The starting design is a 92-residue minibinder that lays two helices against a DUF4177 domain-containing protein from Chloroflexus.

Target sequence: MRWEYKVVFVEAWQRVSVEGQESYPEAGERNTGFARRFLNGLGADGWEVCGVQAVMPGRSYVILKRPLADGAEPDLSVARRPNPNAP

Starting binder sequence: GLSPAEVKRRVDELLSQINAVVNETTNVLMAKHEAGQLSPEQFARFGAAWMEAEARDNAIDLGLDQADEQTLREAQRLLVEARALLRDLRAQ

Structure prediction before any mutation:
Amino acid sequence: MRWEYKVVFVEAWQRVSVEGQESYPEAGERNTGFARRFLNGLGADGWEVCGVQAVMPGRSYVILKRPLADGAEPDLSVARRPNPNAP
Amino acid sequence: GLSPAEVKRRVDELLSQINAVVNETTNVLMAKHEAGQLSPEQFARFGAAWMEAEARDNAIDLGLDQADEQTLREAQRLLVEARALLRDLRAQ
Repeated sequence: MRWEYKVVFVEAWQRVSVEGQESYPEAGERNTGFARRFLNGLGADGWEVCGVQAVMPGRSYVILKRPLADGAEPDLSVARRPNPNAP
Repeated sequence: GLSPAEVKRRVDELLSQINAVVNETTNVLMAKHEAGQLSPEQFARFGAAWMEAEARDNAIDLGLDQADEQTLREAQRLLVEARALLRDLRAQ
């Protein structure tokens, strides 16, 4: 069994970022509603949460996995963009 | 007492206000932290208070359908405390 992974950066469920794509609550949507909607979207695509890394208050990484299909290649690319929190 | 429907309605209104205050507190906390305007001790203290407020907010929101008058009183207290936390943070 091989796995593919997705890493989501979560800022207090007011903003989430994955692979350069950002998502936000809708107007009037509270944080718990946004979290459910976002995670249900990933779950519909087969993603399962497998870890959470708390970095500081209001900032965490959510790590998800799903089975990699036989013969598929995982995305091994590493973006060389500046981390927004790097000096 | 208030009817269950009226309790739920009032808690729902309070949750929207609490969520807005907690979200603004997050923004101010992170901005001050990134600007170096909080000592490590201040960041830990305000961060812990913020996390507690967020946890209470989330707990009330997740239980909204079963809210009772005790929930309403907790939401009222949380809004007062969240506003005080934001005010104290801004004063730093």

All structures and binding effects described here are computed predictions, not experimental measurements.

The binder covers two patches. At the polar one, its Asp12, Leu15, Ser16, Asn19 and Asp61 surround target Arg30, with further contacts to target Gln14, Asn31 and Thr32. At the more hydrophobic one, its Met30, Phe43, Trp50 and Met51 gather around target Pro57, while its Glu34 pairs with nearby target Arg59. Each candidate is made from the incumbent, the best design so far, and compared with it.

Problem: What does L15P, in the binder's first helix, do to predicted affinity?

Solution: Predicted affinity decreases sharply. Leu15 rests against target Arg30, whereas the proline candidate cannot be placed reliably on the target. Proline lacks the backbone NH that a helix needs, so it may distort this segment as well as remove leucine's packing. The starting design remains the incumbent.

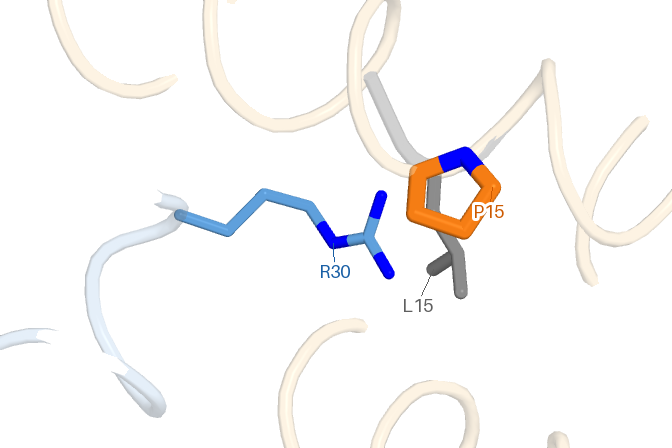
L15P is overlaid on the earlier design's pose, with the old side chain in gray, the new one in orange and target Arg30 in blue. Throughout, dashed lines are the polar contacts of just the one model drawn; the text goes by what most predictions agree on, which may be fewer bonds.

Problem: How does T26Q, which puts a longer polar side chain on the first helix, fare?

Solution: It is predicted to boost binding greatly. Thr26 only grazes target Ala12 and Gln14, but Gln26 packs against Ala12 and hydrogen-bonds to the backbone of target Pro57. Binder Asn23 also gains a backbone hydrogen bond with target Gln14, while binder Phe43 loses touch with target Met56. Glutamine's reach probably lets it bridge two target loops. T26Q is carried forward.

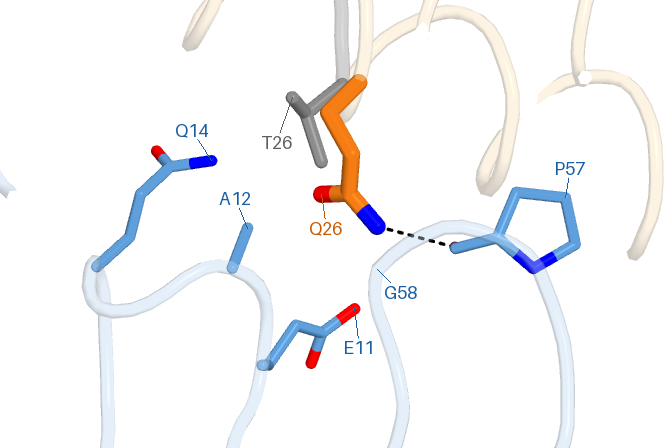
T26Q is shown with target Glu11, Ala12, Gln14, Pro57 and Gly58.

Problem: What follows when L15K adds a positive charge to the first helix?

Solution: Predicted affinity is much lower. No dependable bound arrangement emerges, so lysine's contacts are unknown. Replacing the leucine against target Arg30 with a like charge plausibly brings repulsion and poorer packing. Leu15 stays.

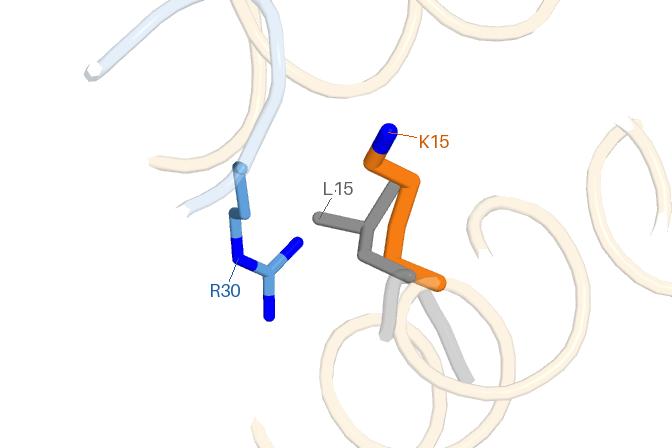
L15K appears beside target Arg30.

Problem: M30I exchanges one hydrophobic residue for another on the first helix. What is the effect?

Solution: The substitution is predicted to diminish binding greatly, and it is dropped. In the incumbent, Met30 lies against target Met56, Pro57 and Arg59, but Ile30 reaches only Arg59. Binder Gln26 trades its hydrogen bond to the Pro57 backbone for one to target Gln14, and binder Phe43 regains Met56. A shorter, branched side chain seems unable to follow this surface as flexible methionine does.

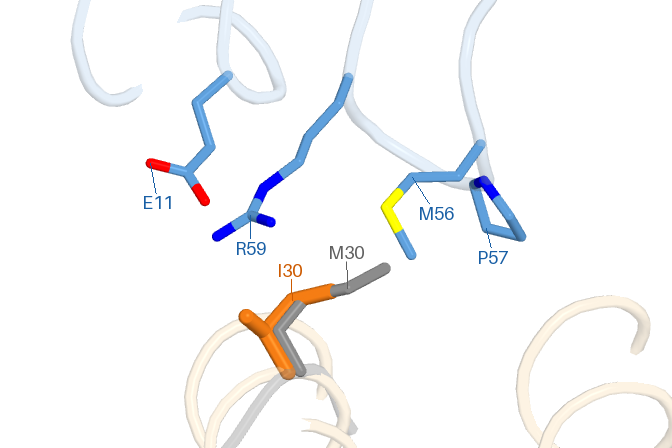
M30I is drawn with target Glu11, Met56, Pro57 and Arg59.

Problem: How does L15E, with its negative charge, compare with the incumbent?

Solution: Predicted affinity decreases steeply. Glu15 forms a salt bridge with target Arg30 in place of leucine's packing. However, binder Ser16 loses its hydrogen bond to Arg30, binder Asn19 its bond to the target Asn31 backbone, and binder Met30 its contact with target Pro57. The new charge pair apparently costs more in surrounding fit than it returns, and leucine is retained.

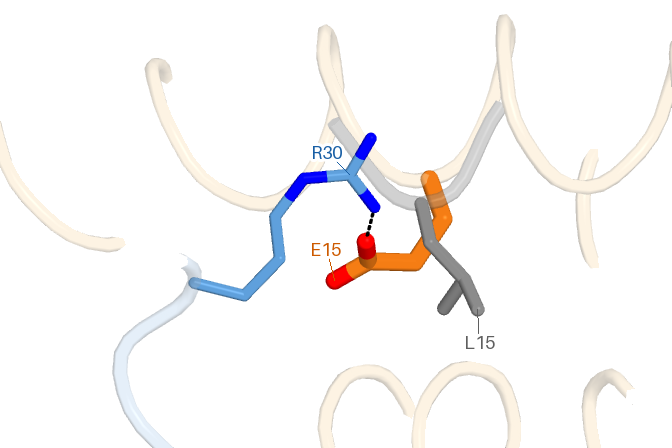
L15E is shown next to target Arg30.

Problem: What happens when E34W places a large aromatic ring late in the first helix?

Solution: Predicted affinity is essentially unchanged, so the incumbent stands. The salt bridge from Glu34 to target Arg59 disappears, and Trp34 finds no lasting partner. Binder Asn23 also loses its backbone hydrogen bond with target Gln14, and binder Met30 slips off target Pro57. The salt bridge seems dispensable, as charge pairs open to water often are.

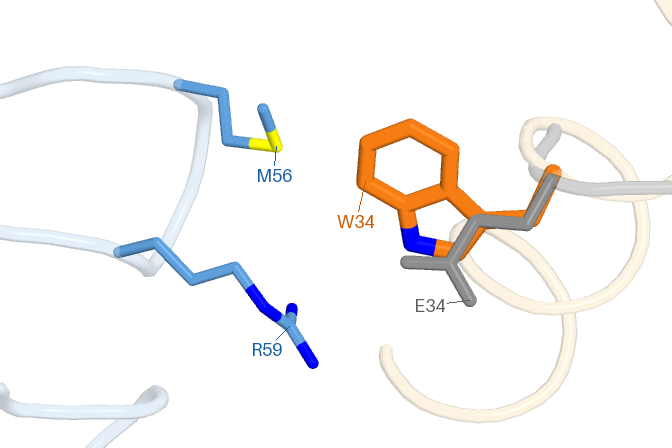
E34W appears with target Met56 and Arg59.

Problem: N58A trims a side chain on the second helix to a methyl group. How does the candidate fare?

Solution: Predicted affinity stays about level. Asn58 leans on target Thr32, which Ala58 scarcely reaches, suggesting that this contact contributes little. The substitution is not adopted.

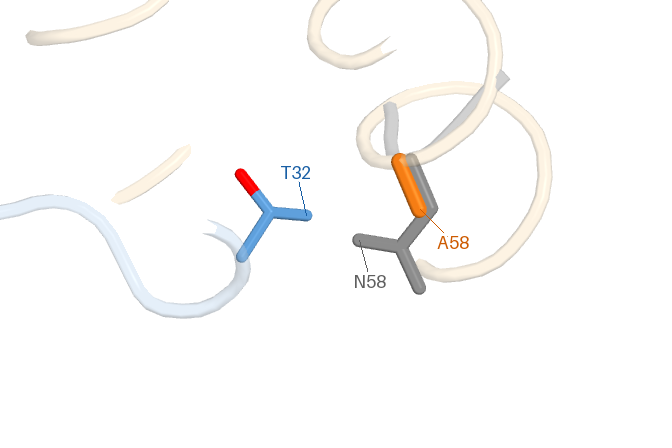
N58A is drawn beside target Thr32.

Problem: What does W50Y, a smaller aromatic residue on the second helix, do?

Solution: Predicted affinity increases. Trp50 covers target Ala12, Pro57 and Gly58, and Tyr50 keeps the latter two. Meanwhile binder Gln26 gains a hydrogen bond to target Glu11, and binder Leu29 settles onto Pro57. The smaller ring may preserve packing on the loop while giving its neighbors room to engage. W50Y joins T26Q in the incumbent.

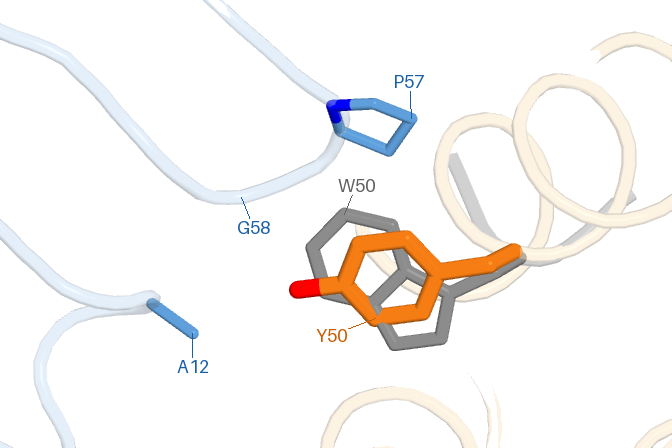
W50Y is shown with target Ala12, Pro57 and Gly58.

Problem: N27K swaps an amide on the first helix for a long, positive side chain. What results?

Solution: Predicted affinity is higher, and N27K is carried forward. In the previous incumbent Asn27 hydrogen-bonds to target Gln14, whereas Lys27 makes no persistent contact, and binder Met30 also loses target Pro57. These contacts do not explain the gain.

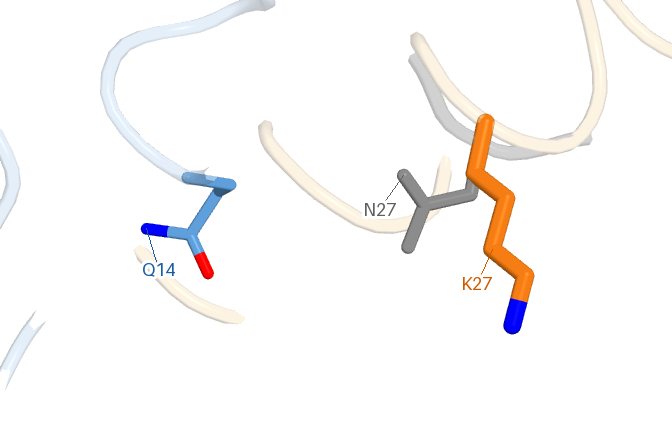
N27K appears alongside target Gln14.

Problem: How does S16N, a polar exchange on the first helix, affect the design?

Solution: Predicted affinity hardly moves. Both serine and asparagine hydrogen-bond to target Arg30, so either seems able to fill the role. The incumbent keeps Ser16.

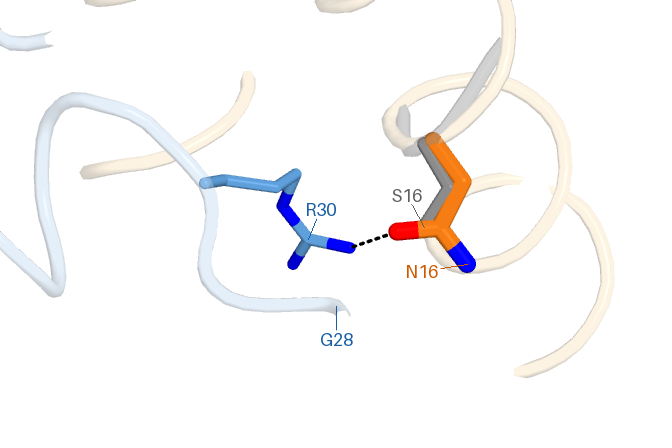
S16N is drawn with target Gly28 and Arg30.

Problem: L15F keeps the position hydrophobic and makes it aromatic. What is the outcome?

Solution: It is predicted to diminish binding severely. Phe15 still lies against target Arg30, but binder Asn19 loses its packing there and a hydrogen bond to target Asn31, and binder Asn58 parts from target Thr32. Taken with the proline, lysine and glutamate candidates, this suggests that the site depends on leucine's size and shape as well as its nonpolar character. Leu15 is kept.

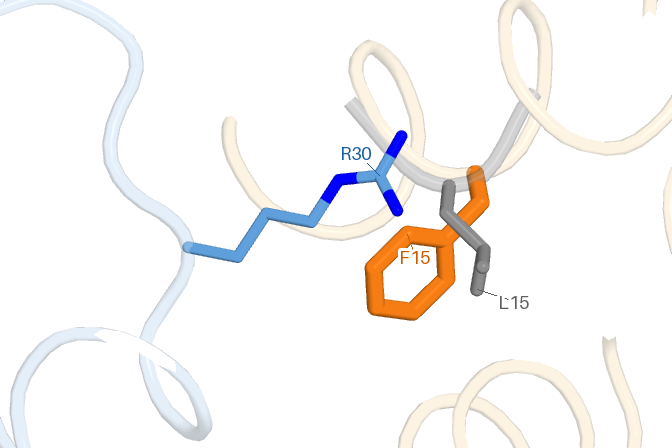
L15F is pictured with target Arg30.

Problem: What comes of D61E, which lengthens an acidic side chain on the second helix?

Solution: Predicted affinity is about the same, and Asp61 stays. Aspartate packs against target Arg30, forms a salt bridge with it and hydrogen-bonds to target Thr32. Glutamate keeps the salt bridge but merely rests on Thr32, which binder Asn58 and Leu62 no longer touch. The preserved charge pair may be what matters most here.

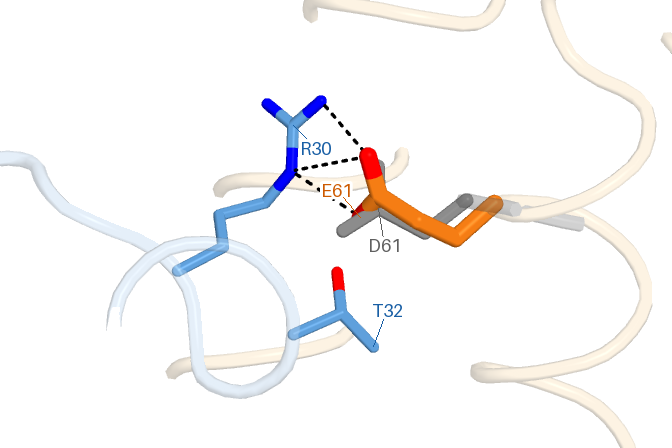
D61E is shown with target Arg30 and Thr32.

Problem: How does N23K, a lysine in the middle of the first helix, compare with the incumbent?

Solution: Predicted affinity is far lower. Both residues touch target Gln14, but Lys23 replaces the hydrogen bond to target Asn31 with one to the backbone of target Glu29. Binder Asn58 picks up a bond to Asn31, yet the new bonds apparently cannot stand in for the short amide's original one. The candidate is set aside.

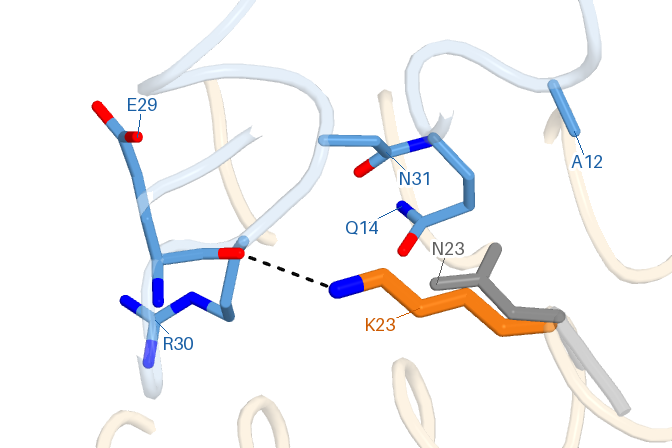
N23K appears among target Ala12, Gln14, Glu29, Arg30 and Asn31.

Problem: What does N23M, a nonpolar choice at the same position, do?

Solution: Predicted affinity decreases, though less than with lysine. Met23 keeps the contact with target Gln14 and adds target Ala12, but gives up the hydrogen bond to target Asn31, which again bonds to binder Asn58. Both substitutions break the link from position 23 to Asn31, pointing to it as the likely reason asparagine is favored. Asn23 remains.

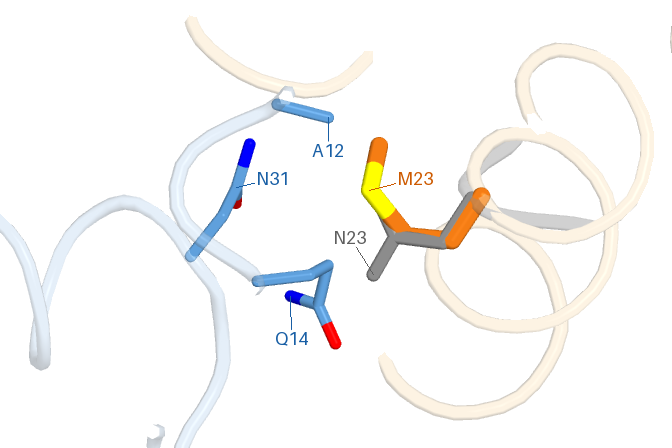
N23M is drawn with target Ala12, Gln14 and Asn31.

Problem: M51F puts a rigid ring in place of a flexible chain on the second helix. What changes?

Solution: Predicted affinity shows little change. Met51 touches target Pro57, while Phe51 has no stable contact with the target. Binder Met30 regains Pro57, which may offset the loss. The incumbent holds.

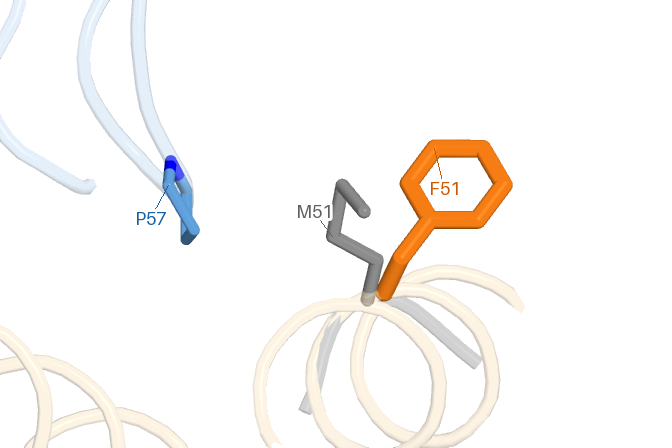
M51F is shown beside target Pro57.

Problem: What is the effect of Y50N, which introduces a small polar side chain?

Solution: Predicted affinity decreases markedly. Tyr50 lies over target Pro57 and Gly58, whereas Asn50 holds on to neither. Binder Gln26 also loses target Glu11 and Ala12, and binder Leu29 loses Pro57. Since tryptophan and tyrosine both cover this loop, an aromatic face probably supplies packing that a small amide cannot. Tyr50 is retained.

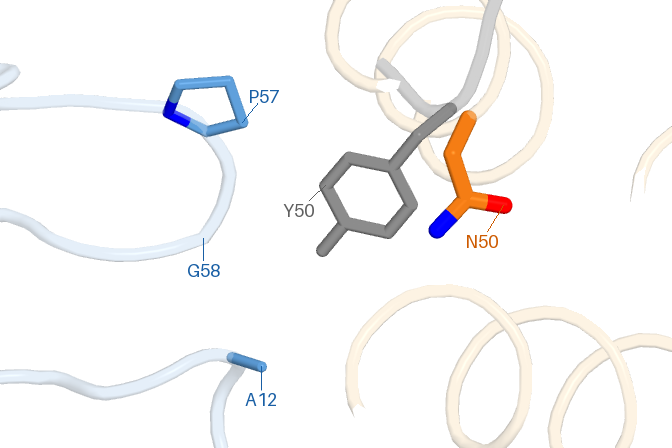
Y50N appears with target Ala12, Pro57 and Gly58.

Problem: How does the design respond to L29R, a charged replacement on the first helix?

Solution: The substitution is predicted to diminish binding strongly. Leu29 sits against target Pro57, but Arg29 only brushes it and target Met56. Binder Gln26 loses its hydrogen bond to target Glu11 and its contact with target Ala12, and binder Met30 leaves target Arg59. A long positive side chain seems ill suited to a nonpolar patch bordered by another arginine. Leu29 stays.

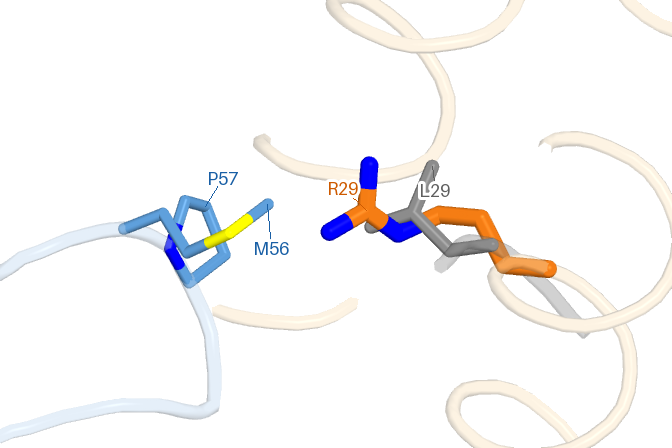
L29R is pictured with target Met56 and Pro57.

The best design overall is T26Q+W50Y+N27K, with a confidently modelled interface and much higher predicted affinity than the starting design.

Final binder sequence: GLSPAEVKRRVDELLSQINAVVNETQKVLMAKHEAGQLSPEQFARFGAAYMEAEARDNAIDLGLDQADEQTLREAQRLLVEARALLRDLRAQ

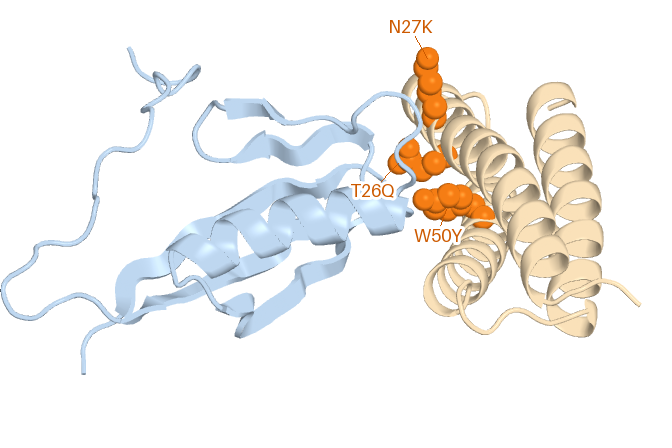
The whole final complex is shown with the target in pale blue, the binder in pale orange and the side chains that differ from the start as orange spheres.

The predictions favor a binder that holds both patches of this target. Around target Arg30 and Asn31, they call for leucine at binder position 15 and a short hydrogen-bonding amide at 23. Serine or asparagine serves at 16, and either acidic residue at 61. Binder Asp12 and Asn19 also bond to this patch, although neither is tested by substitution.

Around target Pro57, the predictions favor glutamine at binder position 26 to reach the loop backbone, leucine at 29, flexible methionine at 30 and an aromatic ring at 50, with tyrosine ahead of tryptophan. Lysine is preferred to asparagine at 27 for no evident structural reason, while positions 34, 51 and 58 each tolerate the one substitution tried. The changes to avoid, by these predictions, are proline, charge or aromatic bulk at 15, loss of the amide at 23, arginine at 29, isoleucine at 30 and a small polar residue at 50.